Scientist: The target is an ASCH domain-containing protein from Flavobacteriales: MKVLELTLNKKWFGLIEKGIKTEEYREVKRYWIVRLLSNLEYLTDLEGVKNIGARFKHFDLIRFTNGYSKSSRQITMEFQNILIGQGLPEWGAVEGQEYFVIKIGREVGRQNC

The starting minibinder is: QKLTIAEVQEAISMLKAHEASGDGPGPGADEEFEKSMAQIEKVMSSEQKQEFYALMERNDFDAMEELLKKLAQ

The predicted pose of the binder on its target:
Amino acid sequence: MKVLELTLNKKWFGLIEKGIKTEEYREVKRYWIVRLLSNLEYLTDLEGVKNIGARFKHFDLIRFTNGYSKSSRQITMEFQNILIGQGLPEWGAVEGQEYFVIKIGREVGRQNC
Amino acid sequence: QKLTIAEVQEAISMLKAHEASGDGPGPGADEEFEKSMAQIEKVMSSEQKQEFYALMERNDFDAMEELLKKLAQ
């Protein structure tokens, strides 16, 4: 099983925990291009990603962690899909900005909660 | 050619900040990321790079720091 590991601050982690927030947003920049795209590490920006037709890495699960300690709270969800698009401002997206939009499935477990 | 311990700690702190910034606008951090990664990659073999990126995917920043510290010695 392949797990996408994502860290969230308290605000957004709380909305995931409550089942309210069903998408996560990450900027289309080098760090996330390296983390989310297969065989396209040379791409540097959104324009490059769109021009080549991005291929995403395979994931089965998403693990959200609230912090970087061994005792941080974690919630594991089914991975649905990644697409490039705009996000919802109420969940932290800047209006008009495009993101890697990570679609979140059902909750499958919790740790340290 | 060699990293100092301070440079290792700074690089790991930068990677954590970049990983944590994904919920909102992440202004202009790509240049900082590229500089730090270029510096780190200069001291890693191909196998060490593969290990480092696998650790990054798992958010195992402690293991990433330990790997780089061994290369700094």

How does it sit?

Colleague: The structures and outcomes here are computed, so they are plausible but unmeasured. The binder's first helix lies against target Tyr31 and Tyr68, with its Glu19 reaching Thr7 and Arg26. The second helix meets target Arg30, while the third and the following loop meet Val34, Arg35 and Glu5.

Scientist: Take this as the parent sequence. What if the binder has isoleucine in place of Ala20, glutamate in place of Asp30, isoleucine in place of Phe33 and lysine in place of Met56?

Colleague: It underperforms badly in silico, with no reliable placement. Phe33 and Met56 both rest on target Tyr31 in the parent, so lost packing may contribute.

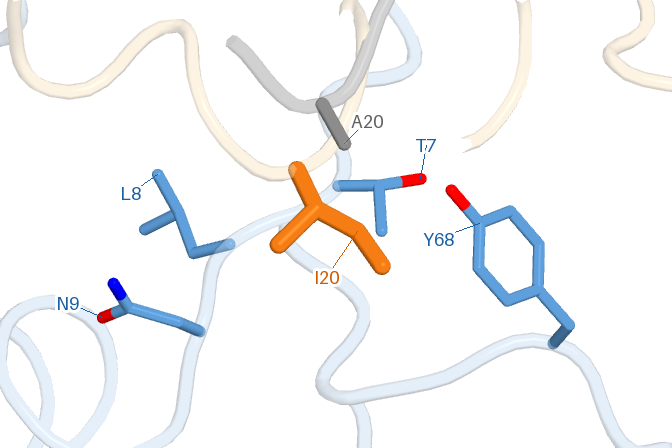
Isoleucine in place of Ala20 near target Asn9 and Tyr68, with old side chains gray, new ones orange and target residues blue. Only one of the repeated predictions is pictured each time, with dashes for its possible hydrogen bonds; the text counts only contacts that most of the models share.

Scientist: Next come leucine in place of Ala20, alanine in place of Asp23, asparagine in place of Glu34 and phenylalanine in place of Leu67.

Colleague: This step strongly outperforms the parent in silico and replaces it. Ala20 only grazes target Tyr68, whereas Leu20 packs against Leu8 and Tyr68 and hydrogen-bonds to Asn9 through its backbone. Ala23 gains a backbone bond to target Tyr25 and leans on Tyr99. Asn34 trades a salt bridge to target Arg30 for contact with Lys29, and Phe67 has no lasting contact. No mutation can be credited alone.

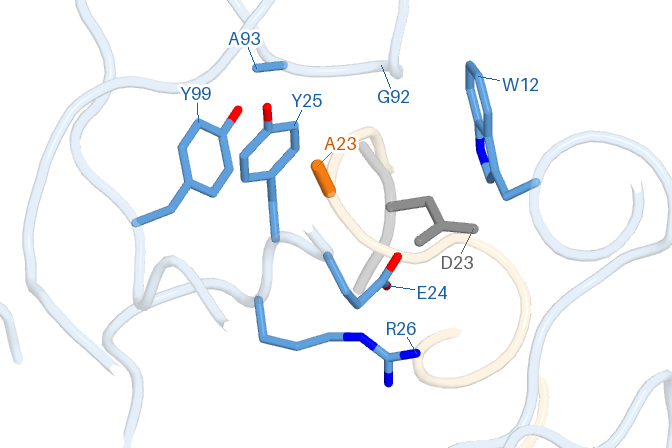
Alanine in place of Asp23 near target Tyr25 and Tyr99.

Scientist: And arginine in place of Leu15, methionine in place of both Glu19 and Leu20, and aspartate in place of Glu41?

Colleague: They heavily underperform in silico, leaving the binding mode uncertain. Methionine cannot reproduce Glu19's salt bridges to target Arg26 and Arg35, one likely cost.

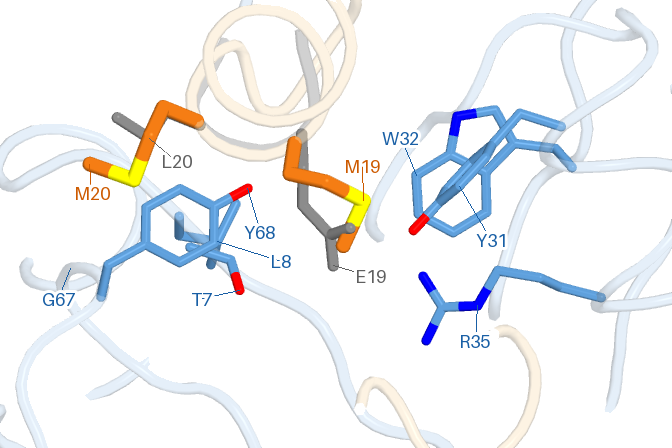
Methionine in place of Glu19 and Leu20 near target Thr7 and Tyr68.

Scientist: What about isoleucine in place of Leu15, tyrosine in place of Ala23, arginine in place of Asp30 and leucine in place of Tyr53?

Colleague: In silico, the variant underperforms severely, with no dependable pose. Tyrosine may crowd Ala23's spot beside target Tyr25, and leucine lacks Tyr53's hydroxyl for bonding to target Arg30.

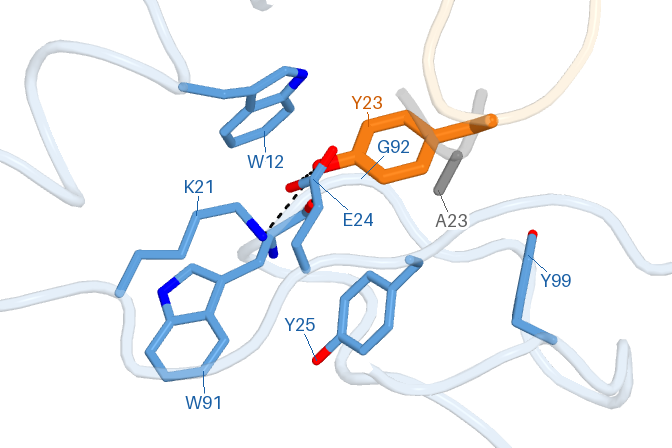
Tyrosine in place of Ala23 near target Tyr25 and Tyr99.

Scientist: Just aspartate in place of Glu57?

Colleague: It roughly matches the parent in silico and is not kept. The shorter acid retains the salt bridge to target Lys57 and adds one to Arg35, without evident benefit.

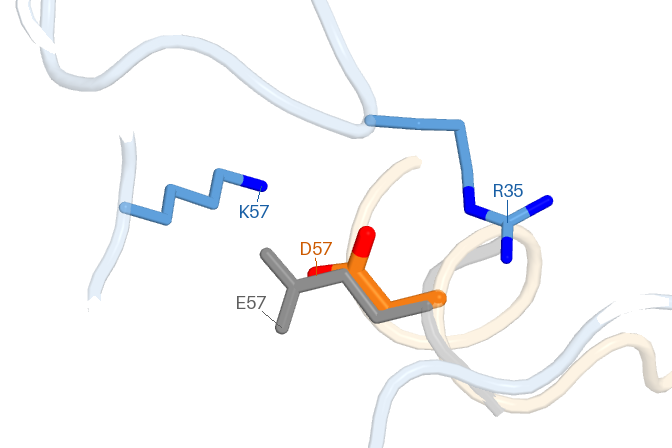
Aspartate in place of Glu57 near target Arg35 and Lys57.

Scientist: Suppose we have aspartate in place of both Glu19 and Glu41, and glutamine in place of Met56.

Colleague: That underperforms by a wide margin in silico. Asp19 keeps the salt bridge to target Arg35 but loses the one to Arg26, Asp41 scarcely reaches target Arg30, and Gln56 loses target Val34. Length appears to matter as well as charge.

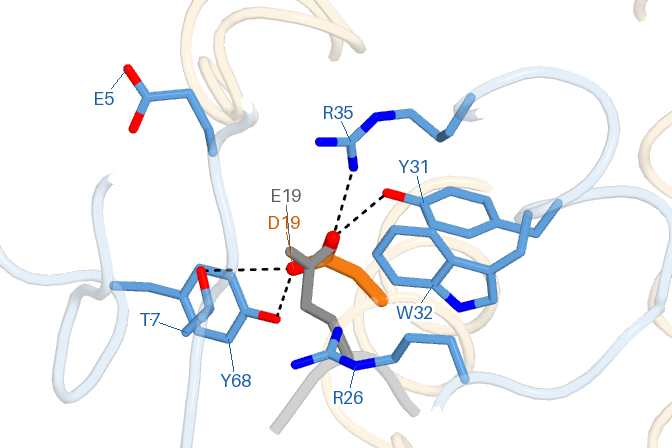
Aspartate in place of Glu19 near target Arg26 and Arg35.

Scientist: How about serine in place of both Gly22 and Ala23, with aspartate in place of Asn59?

Colleague: The step greatly underperforms in silico and yields no trustworthy complex. Asn59 touches target Glu5, so an acid there could be repelled, and the serines may disturb the loop beside target Tyr25.

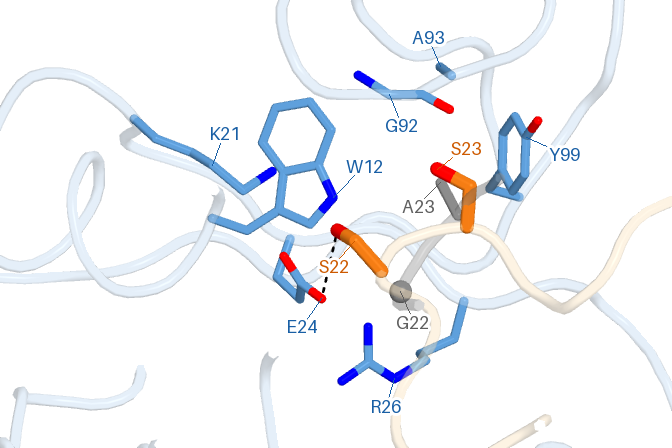
Serine in place of Gly22 and Ala23 near target Glu24 and Tyr99.

Scientist: Phenylalanine in place of Lys16, alanine in place of Tyr53 and arginine in place of Met56?

Colleague: Together they underperform sharply in silico, without a convincing pose. Alanine removes Tyr53's ring from target Val34, and arginine would put positive charge where Met56 meets target Arg35.

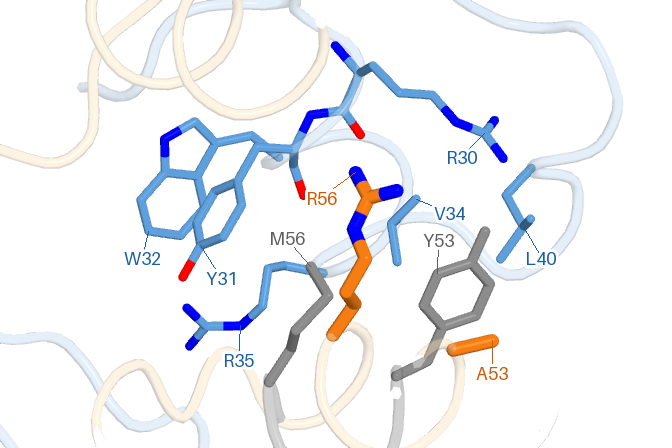
Arginine in place of Met56 and alanine in place of Tyr53, overlaid on the parent's pose near target Val34 and Arg35.

Scientist: Now phenylalanine in place of His18, valine in place of Glu19, and tyrosine in place of both Met56 and Glu57.

Colleague: This underperforms drastically in silico, and its position is unresolved. The side chains that bond to target Glu27, Arg26 and Lys57 all change, so blame cannot be assigned.

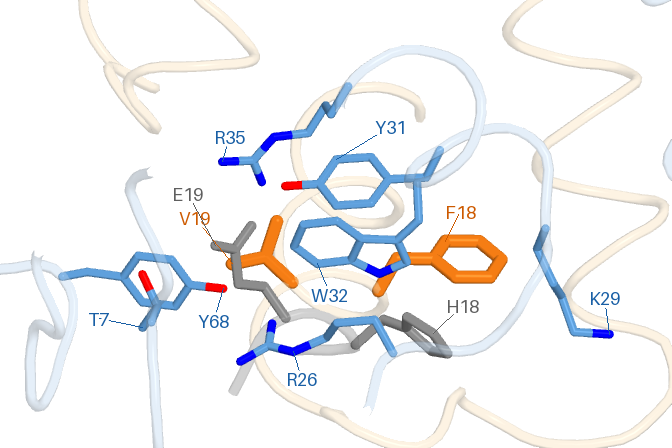
Valine in place of Glu19 and phenylalanine in place of His18 near target Arg26 and Tyr31.

Scientist: What follows from arginine in place of Glu19, valine in place of Ala23 and serine in place of Glu57?

Colleague: The design far underperforms its parent in silico, with no credible docking. Reversing Glu19's charge beside target Arg26 and Arg35 plausibly turns attraction into repulsion.

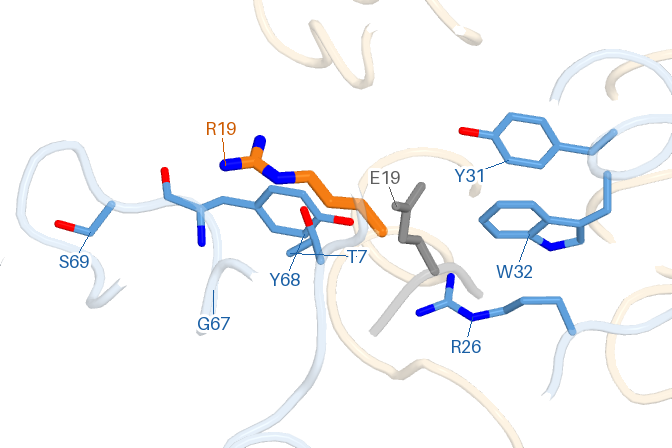
Arginine in place of Glu19, overlaid on the parent's pose near target Thr7 and Arg26.

Scientist: And valine in place of Leu20, glutamine in place of Ser21 and valine in place of Asn59?

Colleague: In silico they underperform markedly. Val20 lacks Leu20's contacts with target Tyr68 and Asn9, and Val59 loses Asn59's hydrogen bonds to target Glu5, Thr7 and Arg35. Gln21 finds no steady partner.

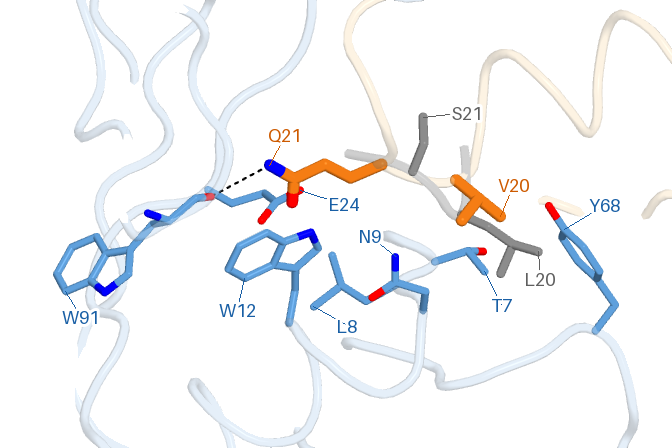
Valine in place of Leu20 and glutamine in place of Ser21 near target Leu8 and Asn9.

Scientist: Tyrosine in place of His18, by itself?

Colleague: It outperforms the parent in silico and is carried forward. Like histidine, it hydrogen-bonds to target Glu27, but the larger ring also packs against Tyr31 and Trp32. That probably outweighs binder Phe33 losing contact with target Tyr31.

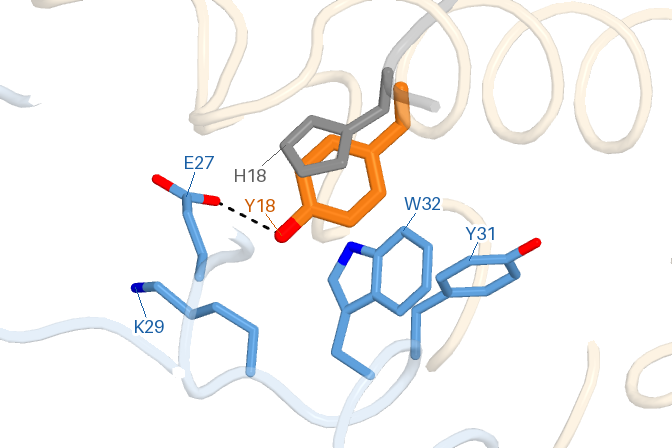
Tyrosine in place of His18 near target Glu27, Tyr31 and Trp32.

Scientist: Then leucine in place of Met56?

Colleague: It underperforms substantially in silico. Leucine still touches target Tyr31, Val34 and Arg35, but the backbone bond to Arg35 goes, and binder Met37 and Glu41 lose some packing. Perhaps unbranched, flexible methionine lets the helices settle better.

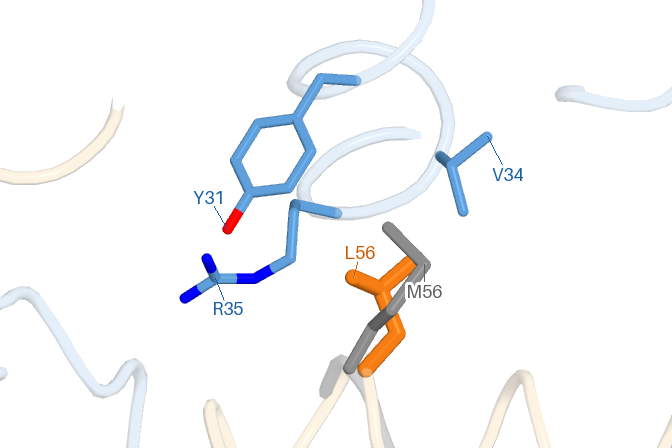
Leucine in place of Met56 near target Tyr31, Val34 and Arg35.

Scientist: What does arginine in place of Asp30 do?

Colleague: The mutation underperforms badly in silico. It converts a like-charge approach to target Glu27 into a salt bridge, yet binder Met37 loses its packing on target Arg30, Tyr31 and Val34. The new bridge may come at the expense of the second helix's fit.

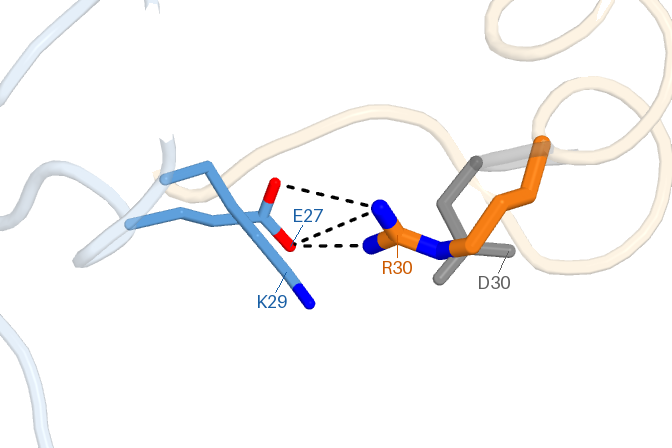
Arginine in place of Asp30 near target Glu27 and Lys29.

Scientist: Consider glutamate in place of Lys16, asparagine in place of Gly22 and isoleucine in place of Glu57.

Colleague: That step heavily underperforms in silico. Glu16 keeps contact with target Tyr68 and Asn22 only brushes the surface, but Ile57 forfeits a salt bridge, which in this parent goes to target Lys2. Binder Tyr18 and Leu20 also lose hydrogen bonds, suggesting a shifted first helix.

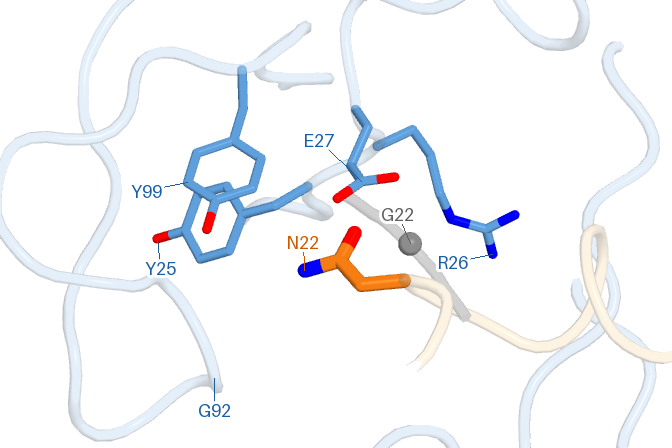
Asparagine in place of Gly22 near target Tyr25 and Arg26, with the old binder overlaid on the new pose.

Scientist: Alanine in place of Val43, leucine in place of Met44 and aspartate in place of Glu57?

Colleague: The trio outperforms in silico and becomes the parent. Asp57 pairs with target Lys57 instead of Lys2, while binder positions 43 and 44 have no stable target contact before or after. Since Asp57 alone is neutral in an earlier parent, the contacts do not explain the gain.

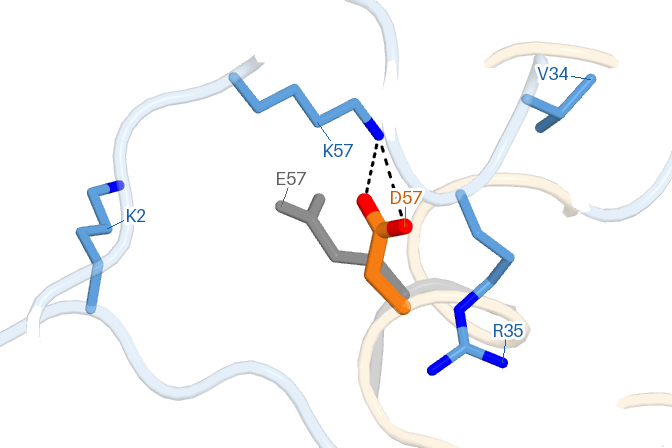
Aspartate in place of Glu57 near target Lys2 and Lys57.

Scientist: What of histidine in place of Lys16, aspartate in place of Glu19, glutamate in place of Asp57 and alanine in place of Phe61?

Colleague: They underperform severely in silico, with no settled pose. Glu19's reach is shortened again, and both Lys16 and Phe61 are lost from beside target Tyr68. Either could matter.

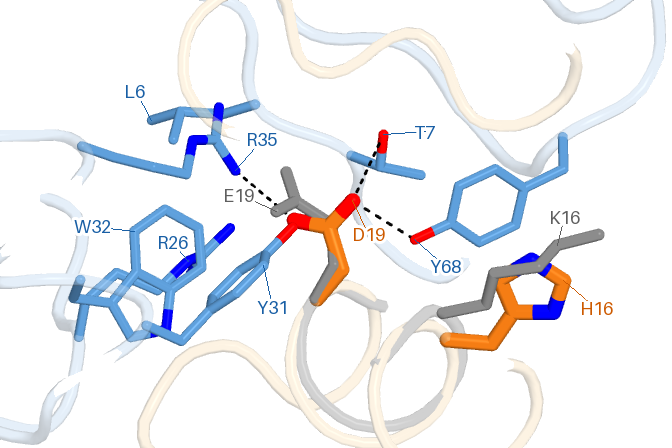
Aspartate in place of Glu19 and histidine in place of Lys16 near target Arg26 and Tyr68.

Scientist: And proline in place of Met37?

Colleague: It underperforms in silico. Methionine spans target Arg30, Tyr31 and Val34, whereas proline touches only Arg30 and may also strain the helix.

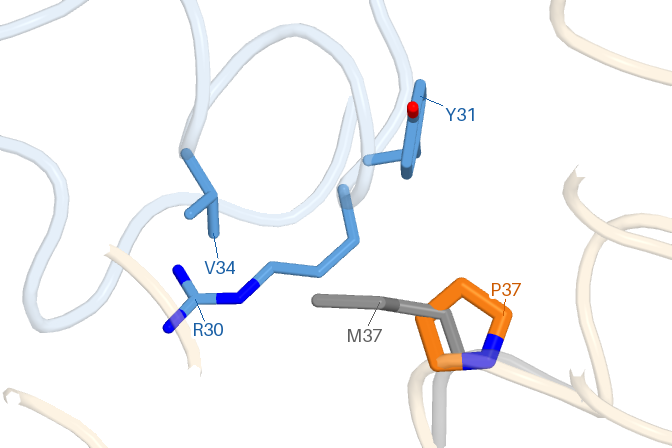
Proline in place of Met37 near target Arg30, Tyr31 and Val34.

Scientist: Which design is best overall?

Colleague: The parent carrying Tyr18, Leu20, Ala23, Asn34, Ala43, Leu44, Asp57 and Phe67. It far outperforms the start in silico, with a confidently predicted interface: QKLTIAEVQEAISMLKAYELSGAGPGPGADEEFNKSMAQIEKALSSEQKQEFYALMDRNDFDAMEEFLKKLAQ

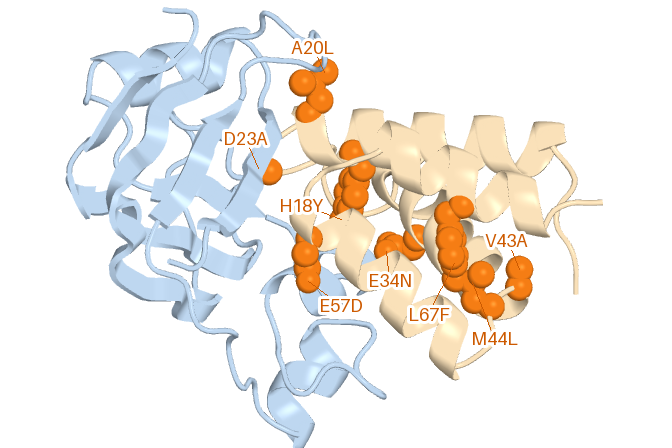
The final complex, with the target pale blue, the binder pale orange and side chains that differ from the start as orange spheres.

Scientist: So what does this target want?

Colleague: The predictions favor covering target Tyr31 and its neighbors with binder Leu15, Tyr18, Met37 and Met56, and flanking target Tyr68 with Lys16, Leu20 and Phe61. Single mutations give the clearest support to tyrosine at binder position 18 and methionine at 37 and 56.

Less directly, they favor a full-length glutamate at binder position 19 for target Arg26 and Arg35, a small alanine at 23, and acids at 41 and 57. Tyr53 and Asn59 add hydrogen bonds. They argue against shortening Glu19 or removing its charge, and against arginine at 30, proline at 37 and leucine at 56. An extra salt bridge seems a poor trade for the packing around target Tyr31.